# Minibinder variants against the PI3K-C2β Ras-binding domain

The target was the PI3K-RBD domain of human phosphatidylinositol 4-phosphate 3-kinase C2 domain-containing subunit beta.

Target sequence: EVNLKVTVLCDRLQEALTFTCNCSSTVDLLIYQTLCYTHDDLRNVDVGDFVLKPCGLEEFLQNKHALGSHEYIQYCRKFDIDIRLQLME

Starting minibinder: SARREAQIIVKLGRNLIKHIANMRAAGGASAERLGLFEQLGKEFVQQLSQAISTLRRRGDPDDQEVIRQMIATRARLQ

Predicted complex (target, then binder):
């Protein structure tokens, strides 16, 4: 198992949240983790309405895929670059 | 600081407990959504265990309250 240090930029907080995640965890799990911090009630919130976008790239991570399966994540690990993602709706 | 990070982790854990309870009680929650929240709960137990271990190794007596809160939160998630 490989742990990733991931920073998620959240407009609602006007700040960044940093998490430790398993590389095998799906993108939607990271979205849920972020939303649990930012929202008091998730009953009417659909994770499918959100995506994570690598900062500086024109691509989106796939919600049902493992974090570690994405080229951006693999690239950041290979070159020791901080993983920075924007939470978008 | 490690204590500040642990306080944030306790808050996240308490919020997650609340969200899981709401999903189980609320009509219309899908089995898929509940499964995701329960998976998140299992992963969060591991994060709590790591944070507890880190603070115990430091041995700072000012950390005792947050350690107790993390242990209580972990028990509620298990």
């Amino acid at each position: 198992e490989v742990n990733l240090k991931v920073t998620v930029l959240c407009d609602r907080l006007q700040e960044a949240l940093t998490f430790t995640c398993n590389c095998s965890s799906t993108v939607d799990l990271l979205i849920y983790q972020t939303l649990c911090y930012t929202h008091d009630d998730l009953r009417n919130v659909d994770v499918g309405d959100f995506v994570l976008k690598p900062c500086g790239l024109e691509e989106f991570l796939q919600n049902k895929h493992a974090l570690g399966s994405h080229e951006y994540i693999q690239y950041c690990r290979k070159f020791d670059i901080d993983i920075r993602l924007q939470l978008m709706e | 600081s490690a204590r500040r990070e642990a306080q944030i982790i306790v808050k996240l854990g308490r919020n997650l407990i609340k969200h899981i309870a709401n999903m189980r009680a609320a009509g219309g929650a899908s089995a898929e959504r509940l499964g995701l929240f329960e998976q998140l709960g299992k992963e969060f137990v591991q994060q709590l265990s790591q944070a507890i271990s880190t603070l115990r190794r430091r041995g700072d007596p000012d950390d005792q309250e947050v350690i107790r809160q993390m242990i209580a939160t972990r028990a509620r998630l298990q």

All structures and binding outcomes here were computed, and none was measured experimentally.

## Design 1: N15M+E43Y

N15M+E43Y, applied to the starting baseline, yielded a predicted looser binder. On the binder's first helix, N15 had hydrogen-bonded to the backbone of target C36, and on its second, E43 had bonded to target S25. Methionine lacks asparagine's amide and tyrosine is much bulkier than glutamate, so either could have been responsible. The mutant could not be placed reliably, and the baseline stayed.

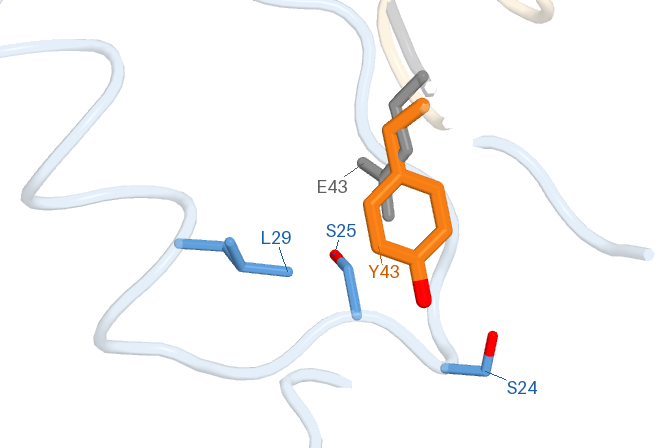
E43Y beside target S24, S25 and L29, with the old side chain gray, the new one orange and target residues blue. The close-ups each come from a single predicted structure, whose polar contacts are dashed; the description keeps to bonds found in a majority of the models.

## Design 2: H19A

H19A was expected to weaken binding. Binder H19, on helix 1, had rested against target C36, D40, D41 and L42 and hydrogen-bonded to the backbone of target H39. The alanine's contacts were uncertain, but a methyl group cannot make that bond and probably left much of the space unfilled.

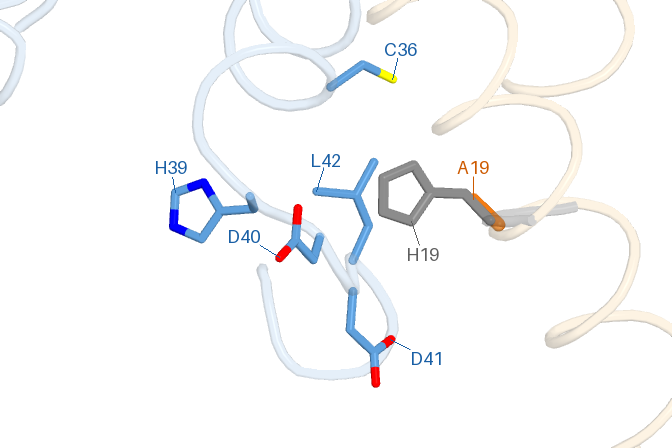
H19A with target C36, H39, D40, D41 and L42.

## Design 3: Q46H+Q47H

Checked computationally, Q46H+Q47H looked like a wash. On binder helix 2, Q46 had made no lasting contact and Q47 had only grazed target T20 and Q33. There may have been little to lose, although no dependable model showed where the histidines sat. Neither was kept.

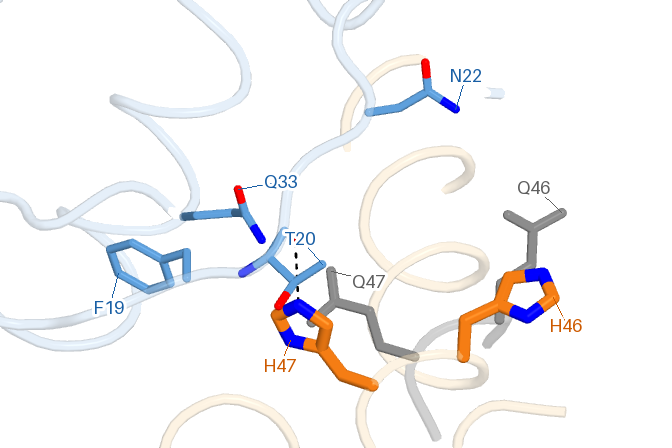
Q46H+Q47H with target F19, T20, N22 and Q33.

## Design 4: R33K

With R33K, predicted affinity improved over the baseline. From binder helix 2, the arginine had hydrogen-bonded to target Y32 and to the backbone of target L42, R43 and V45. Lysine kept those backbone bonds and lay against Y32 instead, while binder N22 gained contact with target R43. A compact ammonium group may fit this loop's carbonyls better than a broad guanidinium does. R33K became the baseline.

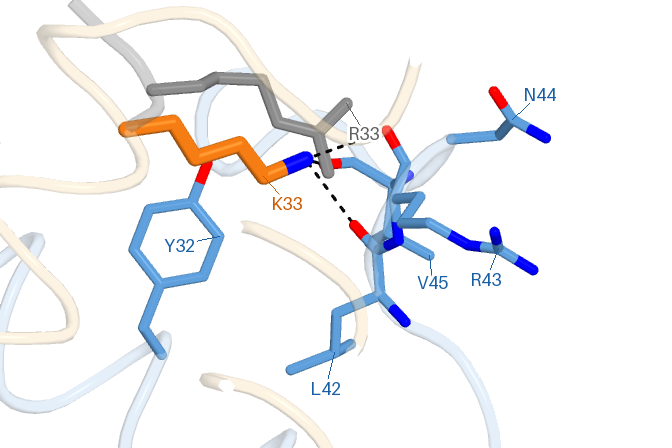
R33K with target Y32, L42, R43, N44 and V45.

## Design 5: H19G

H19G, made on the new baseline, yielded a far looser binder in the prediction. Here binder H19 had bonded to the backbone of both target C36 and H39, while still touching target C36, D40, D41 and L42. No trustworthy complex emerged, but glycine removes the whole side chain and tends to destabilize a helix, and both effects could have contributed.

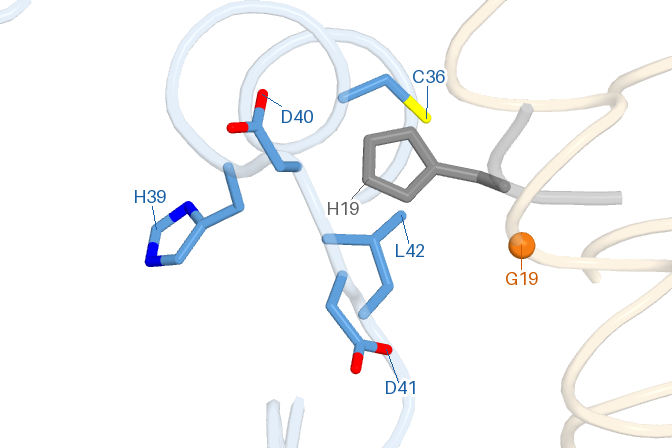
H19G with target C36, H39, D40, D41 and L42.

## Design 6: H19A+N22Y

H19A+N22Y was expected to weaken binding severely. It removed the binder histidine's backbone bonds and packing and, a turn along helix 1, replaced the asparagine that leaned on target R43. The new arrangement was unresolved. Tyrosine evidently did not rescue the alanine, but whether it did harm of its own was unclear, since H19A alone had been tested on a different baseline.

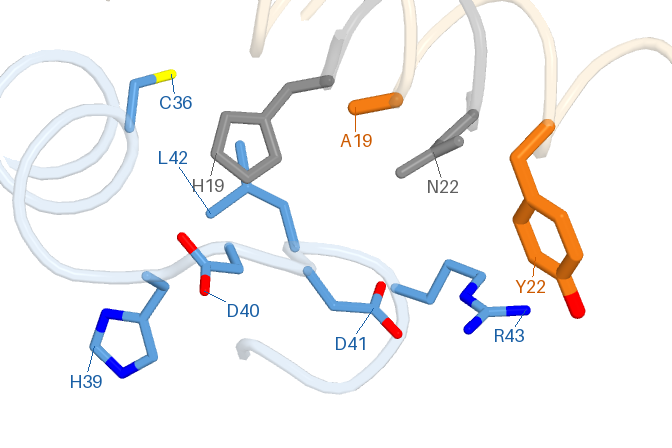
H19A+N22Y with target C36, H39, D40, D41, L42 and R43.

## Design 7: H19W

In the modelling, H19W looked like a major downgrade. Tryptophan retains an aromatic ring and an NH donor, yet this variant had no credible placement on the target. The binder's histidine had fitted against target C36 and the H39 to L42 loop, and the indole was probably too large to reach the same backbone partners.

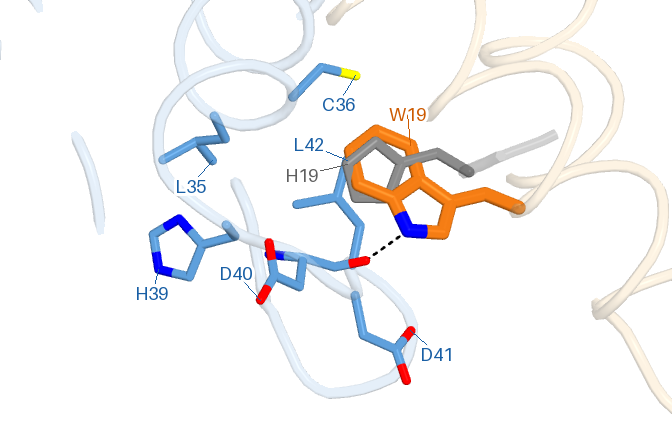
H19W with target L35, C36, H39, D40, D41 and L42.

## Design 8: G28W

With G28W, predicted affinity fell below the baseline. G28, in a binder loop, had only brushed target R43, whereas tryptophan lay against target L42 and R43. Binder N15 also gained a bond to the backbone of target Y37. However, binder H19, N22 and M23 lost their contacts with target D41, R43 and L42, respectively, suggesting that the ring competed with helix 1 for the same loop.

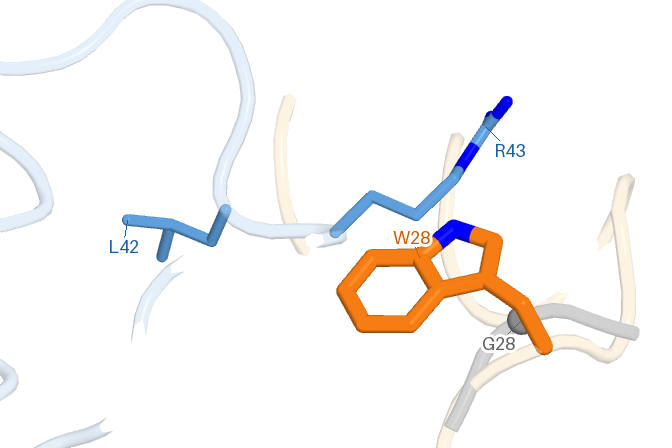
G28W with target L42 and R43.

## Design 9: L40D

L40D yielded a binder predicted to be much looser. The leucine, on binder helix 2, had nestled among L29, Y32 and Q33 of the target's helix. The aspartate could not be located with confidence, but a short, charged side chain on this largely nonpolar patch would likely lose packing and pay heavily for shedding water.

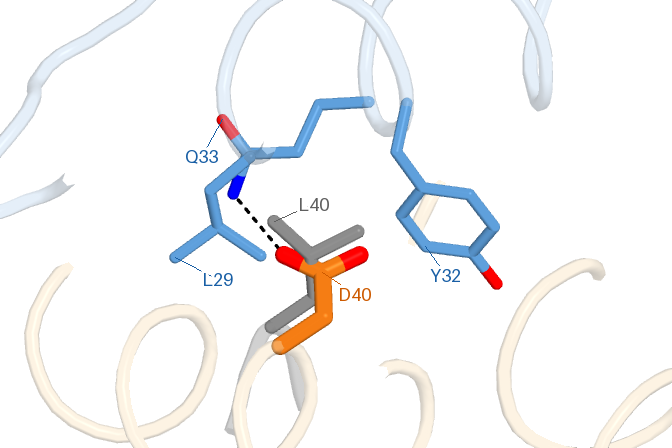
L40D with target L29, Y32 and Q33.

## Design 10: E5Y+Q46Y

E5Y+Q46Y was expected to weaken binding. Binder E5, on helix 1, had lacked a stable partner, and binder Q46 had just reached target E1. The tyrosines merely skimmed target T18 and N3, respectively. Meanwhile binder L12 lost target F19, binder Q39 lost target L29, and binder H19 lost its bond to the target C36 backbone. The rings may have shifted the binder while offering little in return.

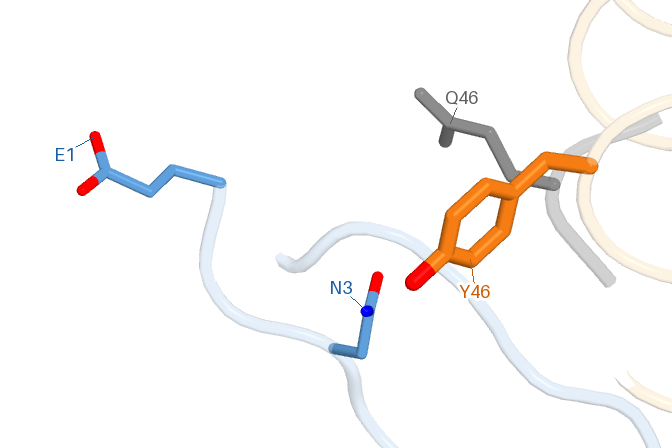
Q46Y with target E1 and N3.

## Design 11: M23F

Checked computationally, M23F looked like a downgrade. On binder helix 1, phenylalanine covered target L42 and R43 just as methionine had. Binder I8 gained target L17, and binder L12 and N15 gained target C36, but binder N22, K33 and L36 lost packing against target R43, Y32 and L29, respectively. That exchange did not clearly explain the decline.

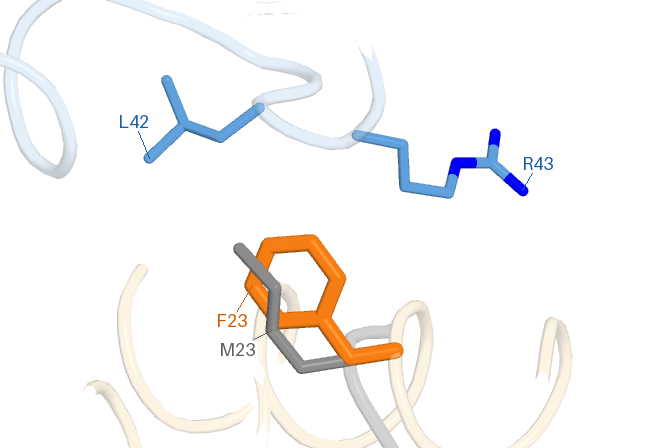
M23F with target L42 and R43.

## Design 12: E43A

With E43A, predicted affinity stayed about level with the baseline. The binder's glutamate had hydrogen-bonded to target S25, and alanine made no persistent contact. The bond was apparently worth little, as is common where water can substitute for a partner. The baseline kept E43.

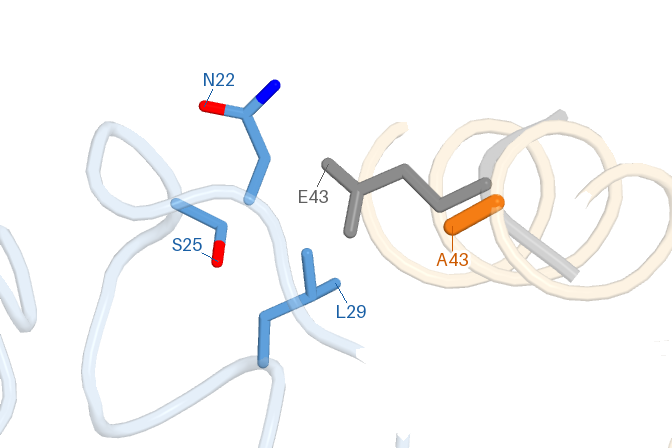
E43A with target N22, S25 and L29.

## Design 13: E43L+Q47M

E43L+Q47M yielded a predicted looser binder. Binder E43 had bonded to target S25, and in this baseline binder Q47 lay against target F19 and T20 and hydrogen-bonded to target Q33. Neither replacement could make the same bonds, and their positions were uncertain. Since E43A had been tolerated, suspicion fell on losing the glutamine or adding the leucine, but the pair did not separate these.

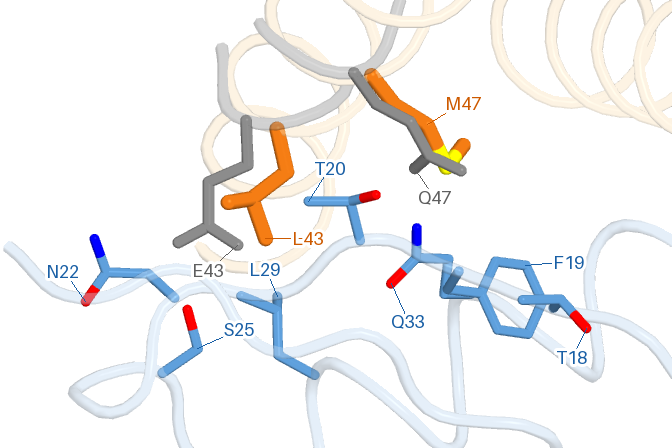
E43L+Q47M with target F19, T20, S25, L29 and Q33.

## Design 14: G28P+G41A

G28P+G41A was expected to weaken binding. Proline gave up the binder loop's glancing contact with target R43, and position 41 on binder helix 2 engaged the target as neither glycine nor alanine. Binder K33 traded packing on target Y32 for target R43, and binder Q50 gained a bond to target N3, while binder N22 and L36 lost target R43 and L29. The effect was probably indirect, through loop shape or helix packing.

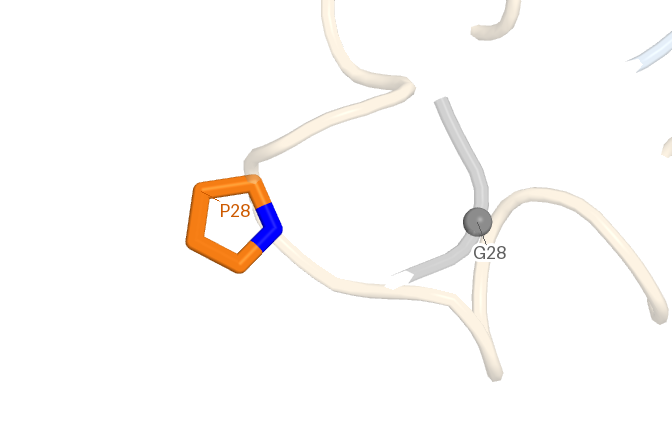
G28P, with the old binder laid onto the new pose and no target residue close enough to draw.

## Design 15: L12V

In the modelling, L12V looked like a major upgrade. On binder helix 1, leucine had contacted target F19 and Y37, and valine kept both and added target Q33. Further toward the binder's N terminus, R4 gained a hydrogen bond to target Y37, and E5 and I8 settled against target T18 and L17.

In exchange, binder H19 lost its bond to the target C36 backbone, and binder F37 and Q39 lost target C36 and L29. The shorter side chain plausibly let helix 1 sit closer to the target's strand. L12V joined R33K in the baseline.

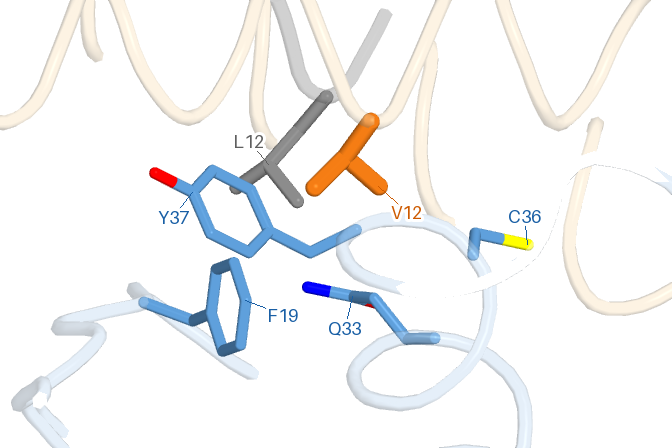
L12V with target F19, Q33, C36 and Y37.

## Design 16: Q39M

With Q39M, predicted affinity was retained. On binder helix 2, methionine turned a marginal contact with target L29 into real packing, and binder E43 settled against target S25, but binder M23 lost target L42 and R43. The gains and losses may have cancelled, and the mutation was not carried forward.

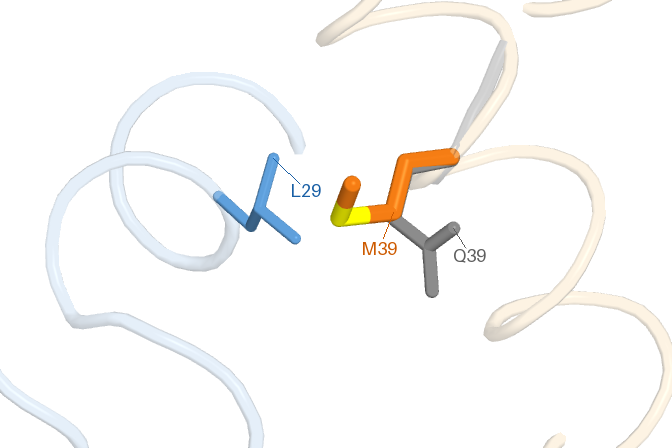
Q39M with target L29.

## Design 17: H19N+L40F

H19N+L40F yielded a binder predicted to be slightly tighter. Binder H19 had bonded to the backbone of target H39 and D40. Asparagine bonded to that of H39 and L42, staying against target D40, D41 and L42 but leaving C36. Binder F40 kept the leucine's contacts with target L29, Y32 and Q33 and extended to C36.

Binder V12 also gained target C36 as binder L16 lost it, and binder N15 added contact with target H39 and a bond to the target Y37 backbone. The smaller and larger side chains may have complemented each other, though neither was tested alone. Both entered the baseline.

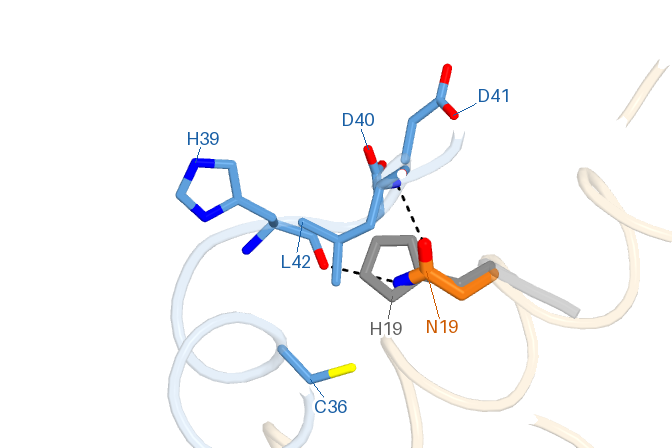
H19N with target C36, H39, D40, D41 and L42.

## Design 18: K18A

K18A was expected to leave binding as it was. The lysine, on binder helix 1, had touched target D40 without forming a salt bridge, and alanine preserved that contact. The charge seemed to contribute little, and the baseline was unchanged.

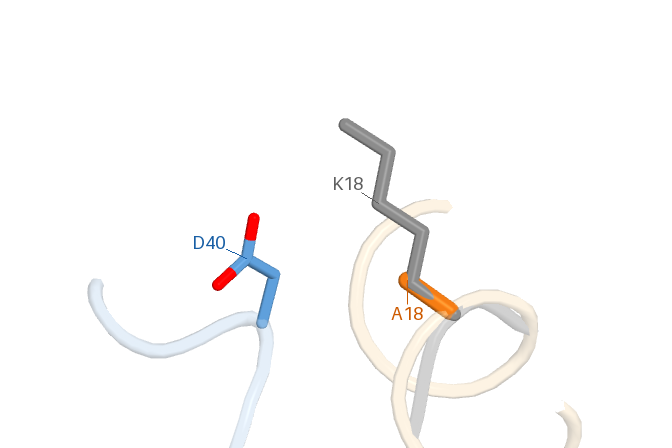
K18A with target D40.

## Design 19: E5N+M23W

Checked computationally, E5N+M23W looked like an even trade. Binder N5 kept the glutamate's contact with target T18 and added a bond to its backbone, while binder W23 covered target L42 and R43 as methionine had. Binder K18 gained a salt bridge to target D40, and binder N19 swapped packing on that residue for a backbone bond. Binder K11 gained a bond to the target Y37 backbone, but binder R4 and N15 lost their bonds to that residue, perhaps offsetting the gains. Neither mutation was kept.

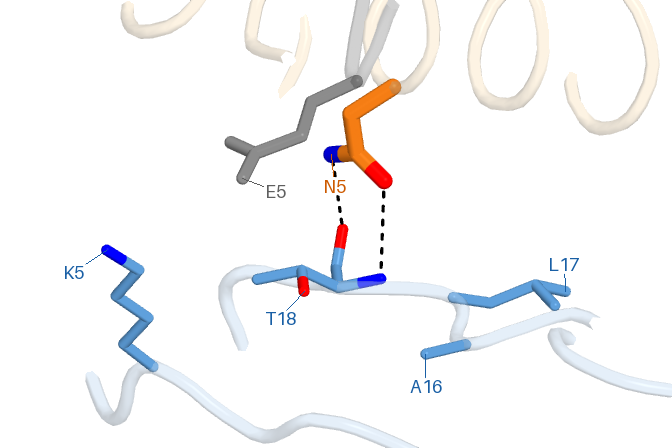
E5N with target K5, A16, L17 and T18.

## Final design: L12V+H19N+R33K+L40F

The best design overall was design 17, which carried L12V+H19N+R33K+L40F. It had a confidently modelled interface and was predicted to bind far better than the start.

Final sequence: SARREAQIIVKVGRNLIKNIANMRAAGGASAEKLGLFEQFGKEFVQQLSQAISTLRRRGDPDDQEVIRQMIATRARLQ

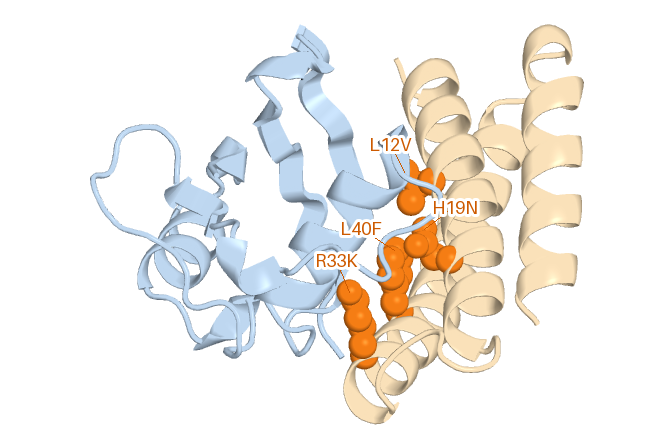
The whole final complex, with the target pale blue, the binder pale orange and the side chains of L12V+H19N+R33K+L40F as orange spheres.

The predictions favored a close nonpolar fit along the target's helix and neighboring strand. At binder position 12, facing target F19 and Y37, compact valine did much better than leucine. Position 40 suited a substantial hydrophobic side chain against target L29, Y32 and Q33, either leucine or, together with binder N19, phenylalanine. Binder I8, L36, F37 and F44 completed that surface.

At the target loop from H39 to V45, the predictions favored hydrogen-bond donors sized to reach the backbone: lysine at binder position 33, and histidine or, alongside binder F40, asparagine at 19. The amides of binder N15 and Q47 made further backbone bonds and seemed worth keeping, though they were changed only in pairs. Binder positions 18, 39 and 43 each tolerated a substitution without benefit.

On the binder, the predictions disfavored alanine, glycine or tryptophan at 19, aspartate at 40, phenylalanine at 23 and tryptophan at 28, as well as G28P+G41A and the peripheral tyrosines of E5Y+Q46Y. Extra bulk at the rim generally came at the expense of contacts the binder already had.